# Mutations at the interface of a minibinder with a winged helix-turn-helix protein

The target is a winged helix-turn-helix domain-containing protein.

Target sequence: MKQTRILTSHFARKRTITVREAIDEHRIMSLPRRILDLEDEGFRFERHRKTNKVTGQRYVQYELTHWPGPAETAARAA

Starting binder sequence: QKEKKLLKYIIKGFSEFEPIFKELVKKKGYNDTYIKEFKKYKKEFKKTLKKKDKKEAIKELFDILLNMDFLLEDLISQ

Co-folded model of the target and the binder:
Amino acid sequence: MKQTRILTSHFARKRTITVREAIDEHRIMSLPRRILDLEDEGFRFERHRKTNKVTGQRYVQYELTHWPGPAETAARAA
Amino acid sequence: QKEKKLLKYIIKGFSEFEPIFKELVKKKGYNDTYIKEFKKYKKEFKKTLKKKDKKEAIKELFDILLNMDFLLEDLISQ
């Protein structure tokens, strides 16, 4: 679960992340797994589908839309 | 030193995609297209890991991880 703490620290300063940013900035190689873990904790995300204009590669940008409060976090841990 | 450590992270990260994919296929129902595409990326991942040029291999492995993320998010959106 340390990778989810790295991500919450990331989201404290920037509301969005892509898989490439997760790899390059945090060495998190399985961003979808971590996003699912955070959703289980009560975080919510909007997914923005994008295309790299240079390479044509399609990717997803995740935008944090809801940060769970203490009550939500406590209920999740129970 | 850096390449070896990075490859270990990539391998571990990739290992987390298959359980997510299997759970999603079960939840959304069988779809031959997604199963074939996932198997394709898995085969490419294994082949790329065997390449002698580790710097080039790592670049290709990152692209595979990005494609896997998009595939999973496409399946989630179904």

All structures and binding outcomes described here are computational predictions, and none comes from an assay.

## The surface around target Met29 and Pro32

The first mutant carries F62Y in binder helix 3, where Phe62 rests against target Arg20, Ile23 and Met29. The mutation is predicted to be beneficial and enters the parent sequence, the best design so far. The tyrosine keeps the same neighbours, and binder Asp69 gains packing against the target's own Tyr62. The hydroxyl may suit the partly polar surroundings, although it forms no evident hydrogen bond.

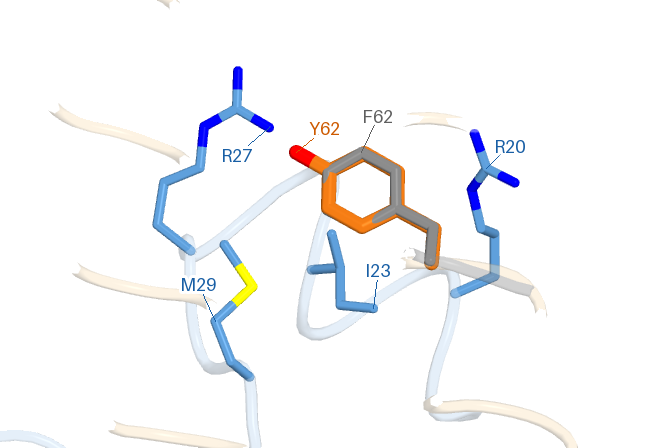
F62Y, with the old side chain in gray, the new one in orange, and target Arg20, Ile23, Arg27 and Met29 in blue. Each close-up shows one of several predicted models, with close polar atoms joined by dashes; only those that persist from model to model count as bonds in the text.

In helix 1, E16D shortens a glutamate that lies against target Ser30 and Arg33 and forms a salt bridge with Arg34. A large loss is predicted, and Glu16 stays. The mutant cannot be placed reliably on the target. In this parent sequence, the shorter side chain may struggle to bring its charge to the arginine.

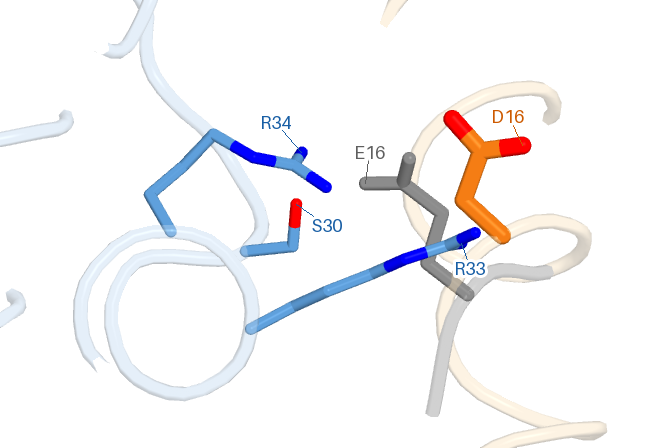
E16D beside target Ser30, Arg33 and Arg34.

The next mutant combines Y9M in helix 1 with D69T in helix 3. Binder Tyr9 touches target Met29, while binder Asp69 contacts target Val19, Pro32 and Tyr62, hydrogen bonding to that tyrosine. The pair is predicted to be helpful, and both mutations are carried forward. Met9 reaches target Arg27 as well as Met29, whereas Thr69 keeps only target Val19 and Pro32. A flexible methionine may fit better, or removing a charge beside nonpolar residues may help, but neither effect is isolated.

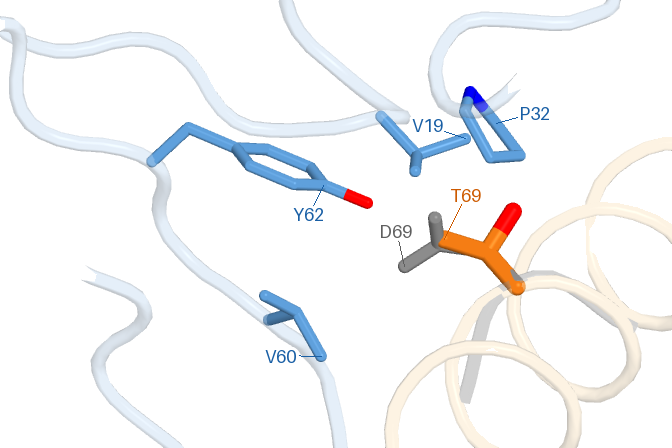
D69T with target Val19, Pro32, Val60 and Tyr62.

G13A and E16D are then made together in helix 1. Binder Gly13 only grazes target Met29 and Ser30, and binder Glu16 meets target Ser30, Arg33 and Arg34. The combination is predicted to be strongly deleterious and is discarded. No dependable bound arrangement emerges. The added methyl group could crowd the target loop, or the shorter acid could be responsible.

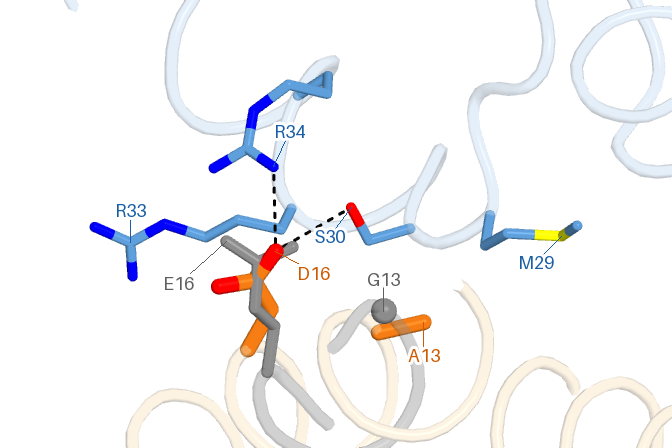
G13A and E16D near target Met29, Ser30, Arg33 and Arg34.

## The target strand at Gln57 to Val60, and binder helix 1

L66D puts an acid in place of a helix 3 leucine that contacts target Val19 and Gln57. This is predicted to be very harmful, so Leu66 is retained. Asp66 forms a salt bridge with target Arg20 and touches Gln57 and Tyr59, but leaves Val19. Helix 1 also loses contacts with target Met29, Ser30 and Arg33. The salt bridge probably fails to repay the cost of partly burying a charge and disturbing the other helix.

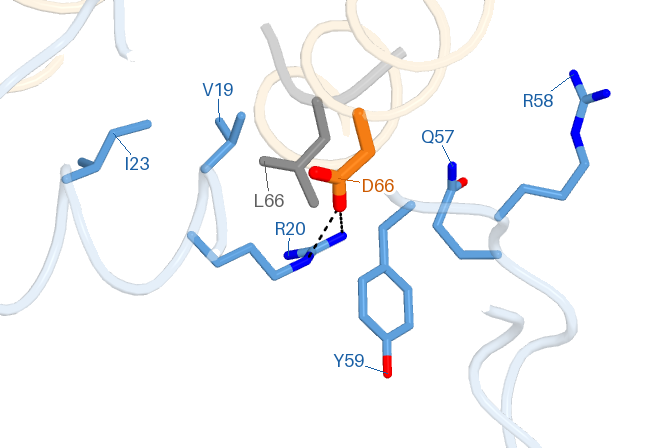
L66D among target Val19, Arg20, Gln57 and Tyr59.

One helical turn along, F70I replaces a ring that lies across target Arg49, Arg58, Tyr59 and Val60. The mutation is predicted to be neutral and is not adopted. Ile70 touches only target Arg58 and Tyr59, while binder Asp74 gains a salt bridge with target Arg49 that may offset the lost packing.

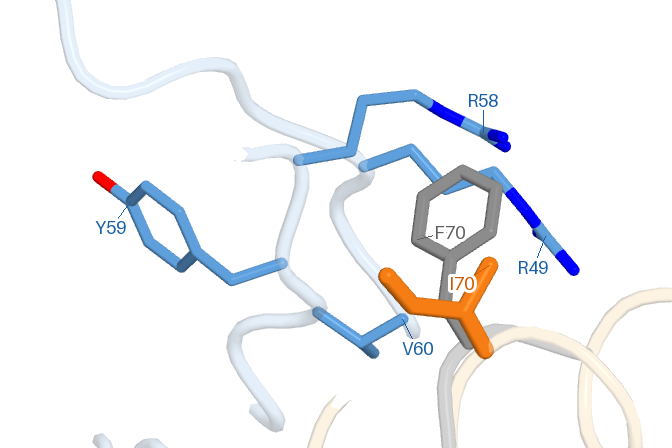
F70I against target Arg49, Arg58, Tyr59 and Val60.

P19A changes a helix 1 proline that has no persistent contact with the target. The result is a predicted loss, and the proline stays. Ala19 likewise makes no lasting contact, but packing shifts elsewhere: binder Ile20 gains target Pro32, for example, while binder Leu65 loses target Met29. The proline may shape helix 1 in a way that positions other residues, although the contacts offer no direct explanation.

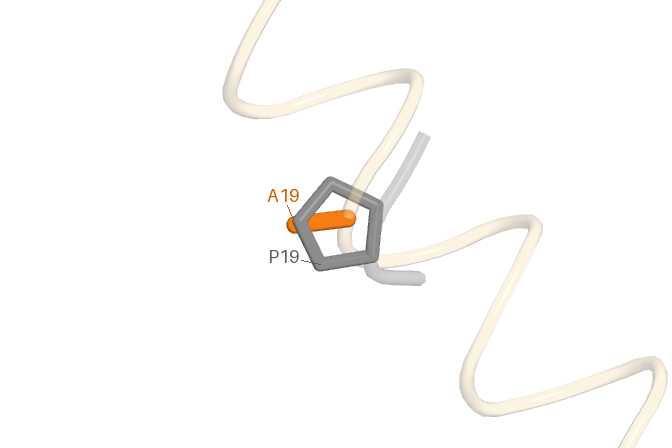
P19A, with no target residue near enough to be drawn.

L66V introduces a smaller, branched side chain where binder Leu66 meets target Val19 and Gln57. It is predicted to be beneficial and joins the parent sequence. Val66 keeps those partners and adds target Arg20 and Tyr59. Nearby, binder Asp63 gains a backbone hydrogen bond with target Gln57, binder Leu65 meets target Ile23, and binder Thr69 meets target Tyr62. A compact, uncharged residue seems to let helix 3 settle more closely.

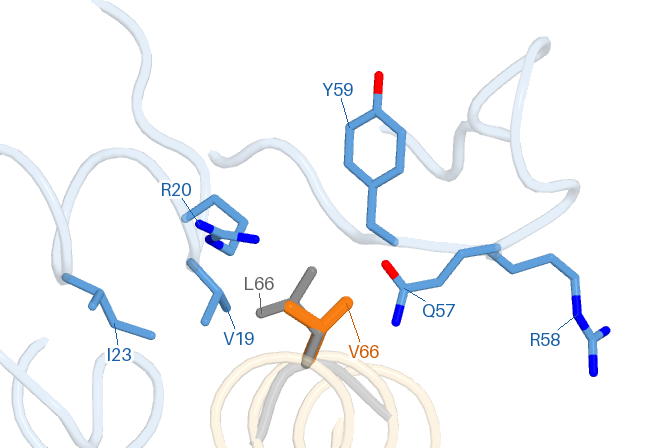
L66V with target Val19, Arg20, Ile23, Gln57 and Tyr59.

At the adjacent position, N67Y replaces an asparagine that hydrogen bonds to target Gln57. The mutation is predicted to be harmful and is set aside. Tyr67 merely brushes target Arg58, and binder Val66 loses target Arg20. The likely cost is giving up a hydrogen bond for a ring that finds little to rest on.

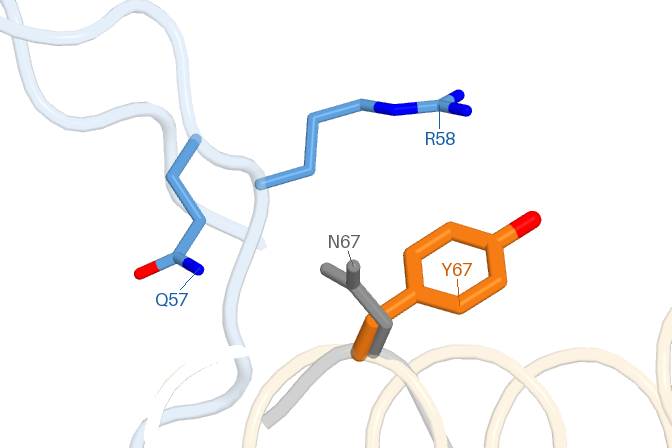
N67Y beside target Gln57 and Arg58.

## The target helices and the neighbouring strands

Y62W enlarges the binder ring that sits against target Arg20, Ile23 and Met29. The predicted loss is large, and the parent sequence keeps its tyrosine. The mutant's position on the target is uncertain, so new contacts cannot be assigned. Since phenylalanine and tyrosine both fit here, the indole is plausibly too bulky.

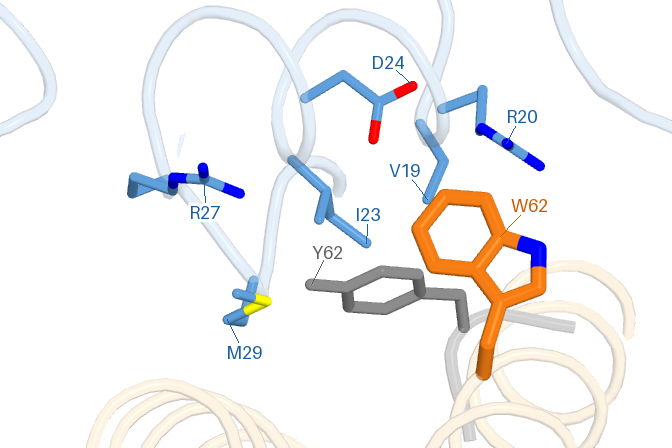
Y62W among target Arg20, Ile23, Asp24 and Met29.

Another mutant pairs F17Y with F70L. Binder Phe17, in helix 1, contacts target Ser30 and Pro32, and binder Phe70 covers target Arg49 and Arg58 to Val60. Together the mutations are predicted to be harmless, but they bring no gain and neither is kept. Tyr17 has the same partners as before. Leu70 retains only target Arg58, and the salt bridge from binder Asp74 to target Arg49 appears again, perhaps compensating as with F70I.

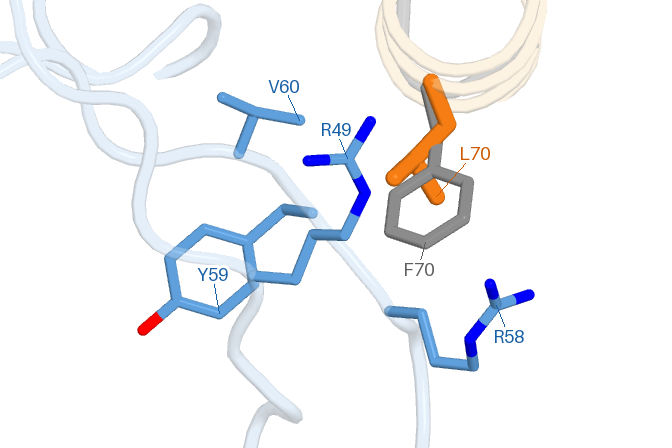
F70L against target Arg49, Arg58, Tyr59 and Val60.

E16N substitutes a shorter, neutral amide for the glutamate that touches target Ser30 and Arg33 and pairs with Arg34. It is predicted to be highly deleterious and is dropped. No reliable complex is obtained. Removing the negative charge that faces these arginines is a likely cause, although length changes too.

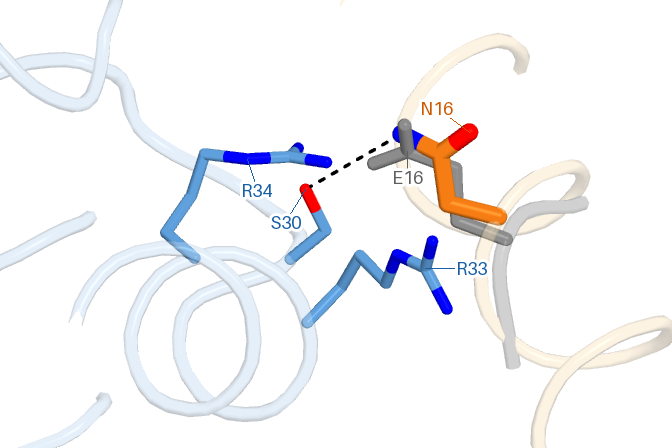
E16N near target Ser30, Arg33 and Arg34.

I20L and D63S alter helices 1 and 3, respectively. Binder Ile20 leans on target Arg33 and Leu36, and binder Asp63 makes a backbone hydrogen bond with target Gln57. The predicted effect is neutral, leaving the parent sequence unchanged. Leu20 additionally reaches target Pro32, and Ser63 adds side-chain hydrogen bonding to target Gln57. Binder Glu23 also pairs with target Arg33, but binder Glu16, Leu65 and Thr69 each lose some packing, so the changes may cancel.

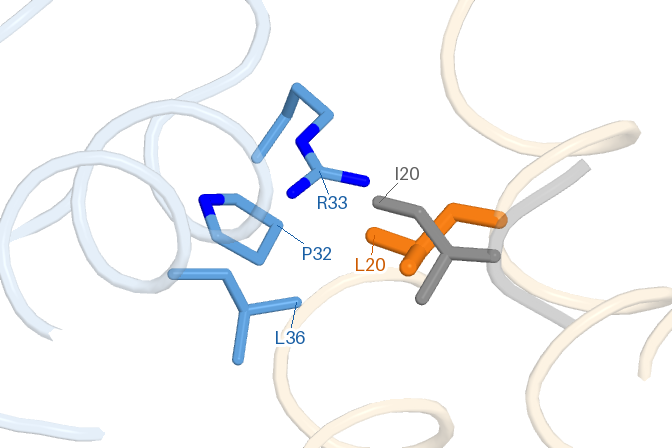
I20L with target Pro32, Arg33 and Leu36.

V66N places a polar side chain where binder Val66 contacts target Val19, Arg20, Gln57 and Tyr59. This mutation is predicted to be neutral, and Val66 remains. Asn66 packs only against target Gln57 but hydrogen bonds to the backbone of target Arg58, which may make up the difference. The contrast with L66D, made in an earlier parent sequence, suggests that the site accepts polarity more readily than negative charge.

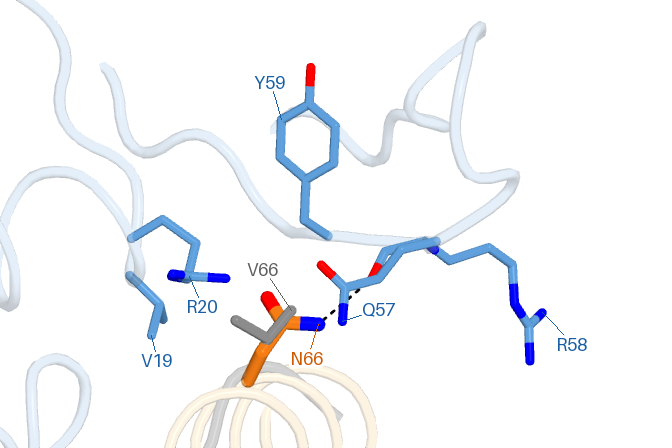
V66N among target Val19, Arg20, Gln57, Arg58 and Tyr59.

## The target loop at Met29 and Ser30

L65A trims a helix 3 leucine that lies against target Ile23 and Met29. A large loss is predicted, and the mutation is rejected. Ala65 scarcely reaches target Met29. Binder Met9 also loses that residue, and binder Glu16 loses its packing with target Ser30 and Arg33, although binder Glu23 and Ile76 find new contacts. Leu65 appears to be a hydrophobic anchor that also helps keep helix 1 in place.

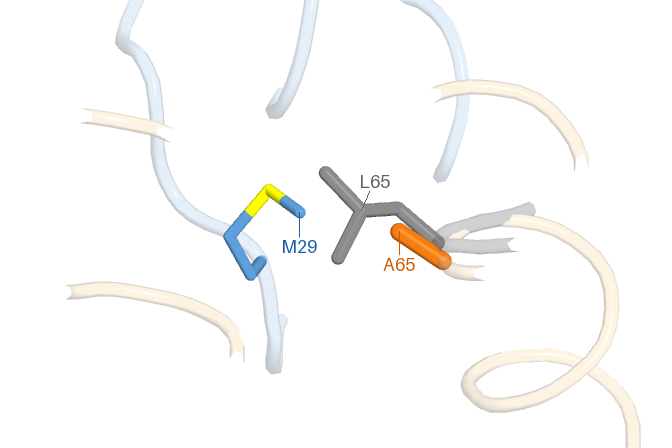
L65A beside target Met29, with the old binder superimposed on the new pose.

L65V puts valine at the same site, in place of the leucine touching target Ile23 and Met29. It is predicted to be severely harmful, so Leu65 stays. The prediction yields no trustworthy binding mode. Taken with L65A, this suggests that nonpolar character is insufficient without the reach of leucine.

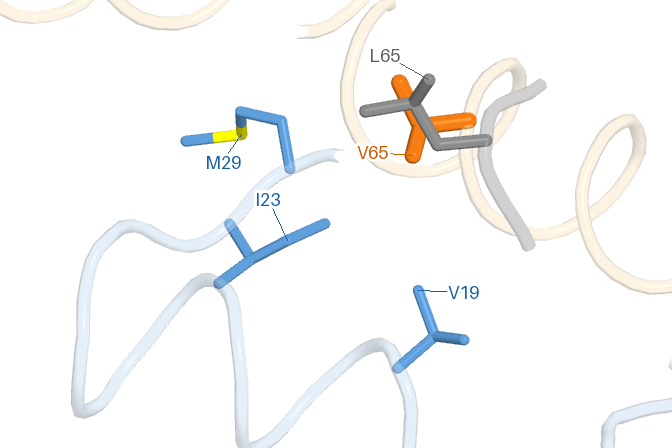
L65V with target Val19, Ile23 and Met29.

E16D is now made in the current parent sequence, where Glu16 still contacts target Ser30 and Arg33 and pairs with Arg34. Here it is predicted to be neutral, and the glutamate is kept. Asp16 preserves those contacts, including the salt bridge, and adds a hydrogen bond to target Ser30. Comparison with E16N in the same parent sequence points to charge as the main requirement. Y9M, D69T and L66V, all acquired since E16D was first made, may seat the binder so that a shorter acid suffices.

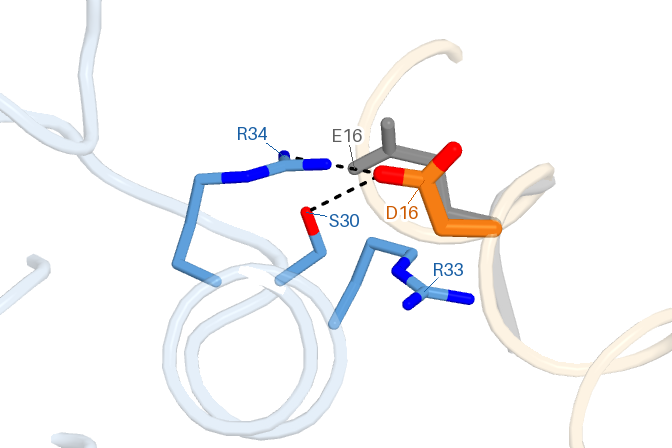
E16D with target Ser30, Arg33 and Arg34.

## The whole interface

The best design carries Y9M, F62Y, L66V and D69T. It shows a large predicted gain over the starting binder, and its interface is modelled with confidence.

Final binder sequence: QKEKKLLKMIIKGFSEFEPIFKELVKKKGYNDTYIKEFKKYKKEFKKTLKKKDKKEAIKELYDILVNMTFLLEDLISQ

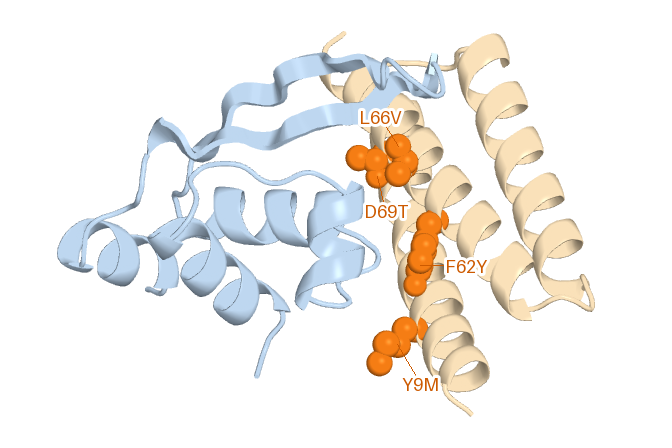
The final complex, with the target in pale blue, the binder in pale orange, and side chains that differ from the start as orange spheres.

The predictions favor a binder that covers target Ile23 and Met29 with leucine at position 65 and a single aromatic ring, preferably tyrosine, at 62. Binder position 66 suits a compact, uncharged residue, either valine or asparagine. Position 16 calls for an acid facing target Arg34, with glutamate more dependable than aspartate. Binder Asn67, which hydrogen bonds to target Gln57, and binder Pro19 are both worth retaining, and Met9 and Thr69 are favored as a pair.

Binder position 70 tolerates other large hydrophobic residues, and positions 17, 20 and 63 accept modest changes in the combinations examined. Binder Glu73 makes polar contacts with target Arg47, Arg49 and Tyr62, although its importance is untested. The predictions argue against shortening binder Leu65, removing the charge at 16, or introducing tryptophan at 62, aspartate at 66 or tyrosine at 67.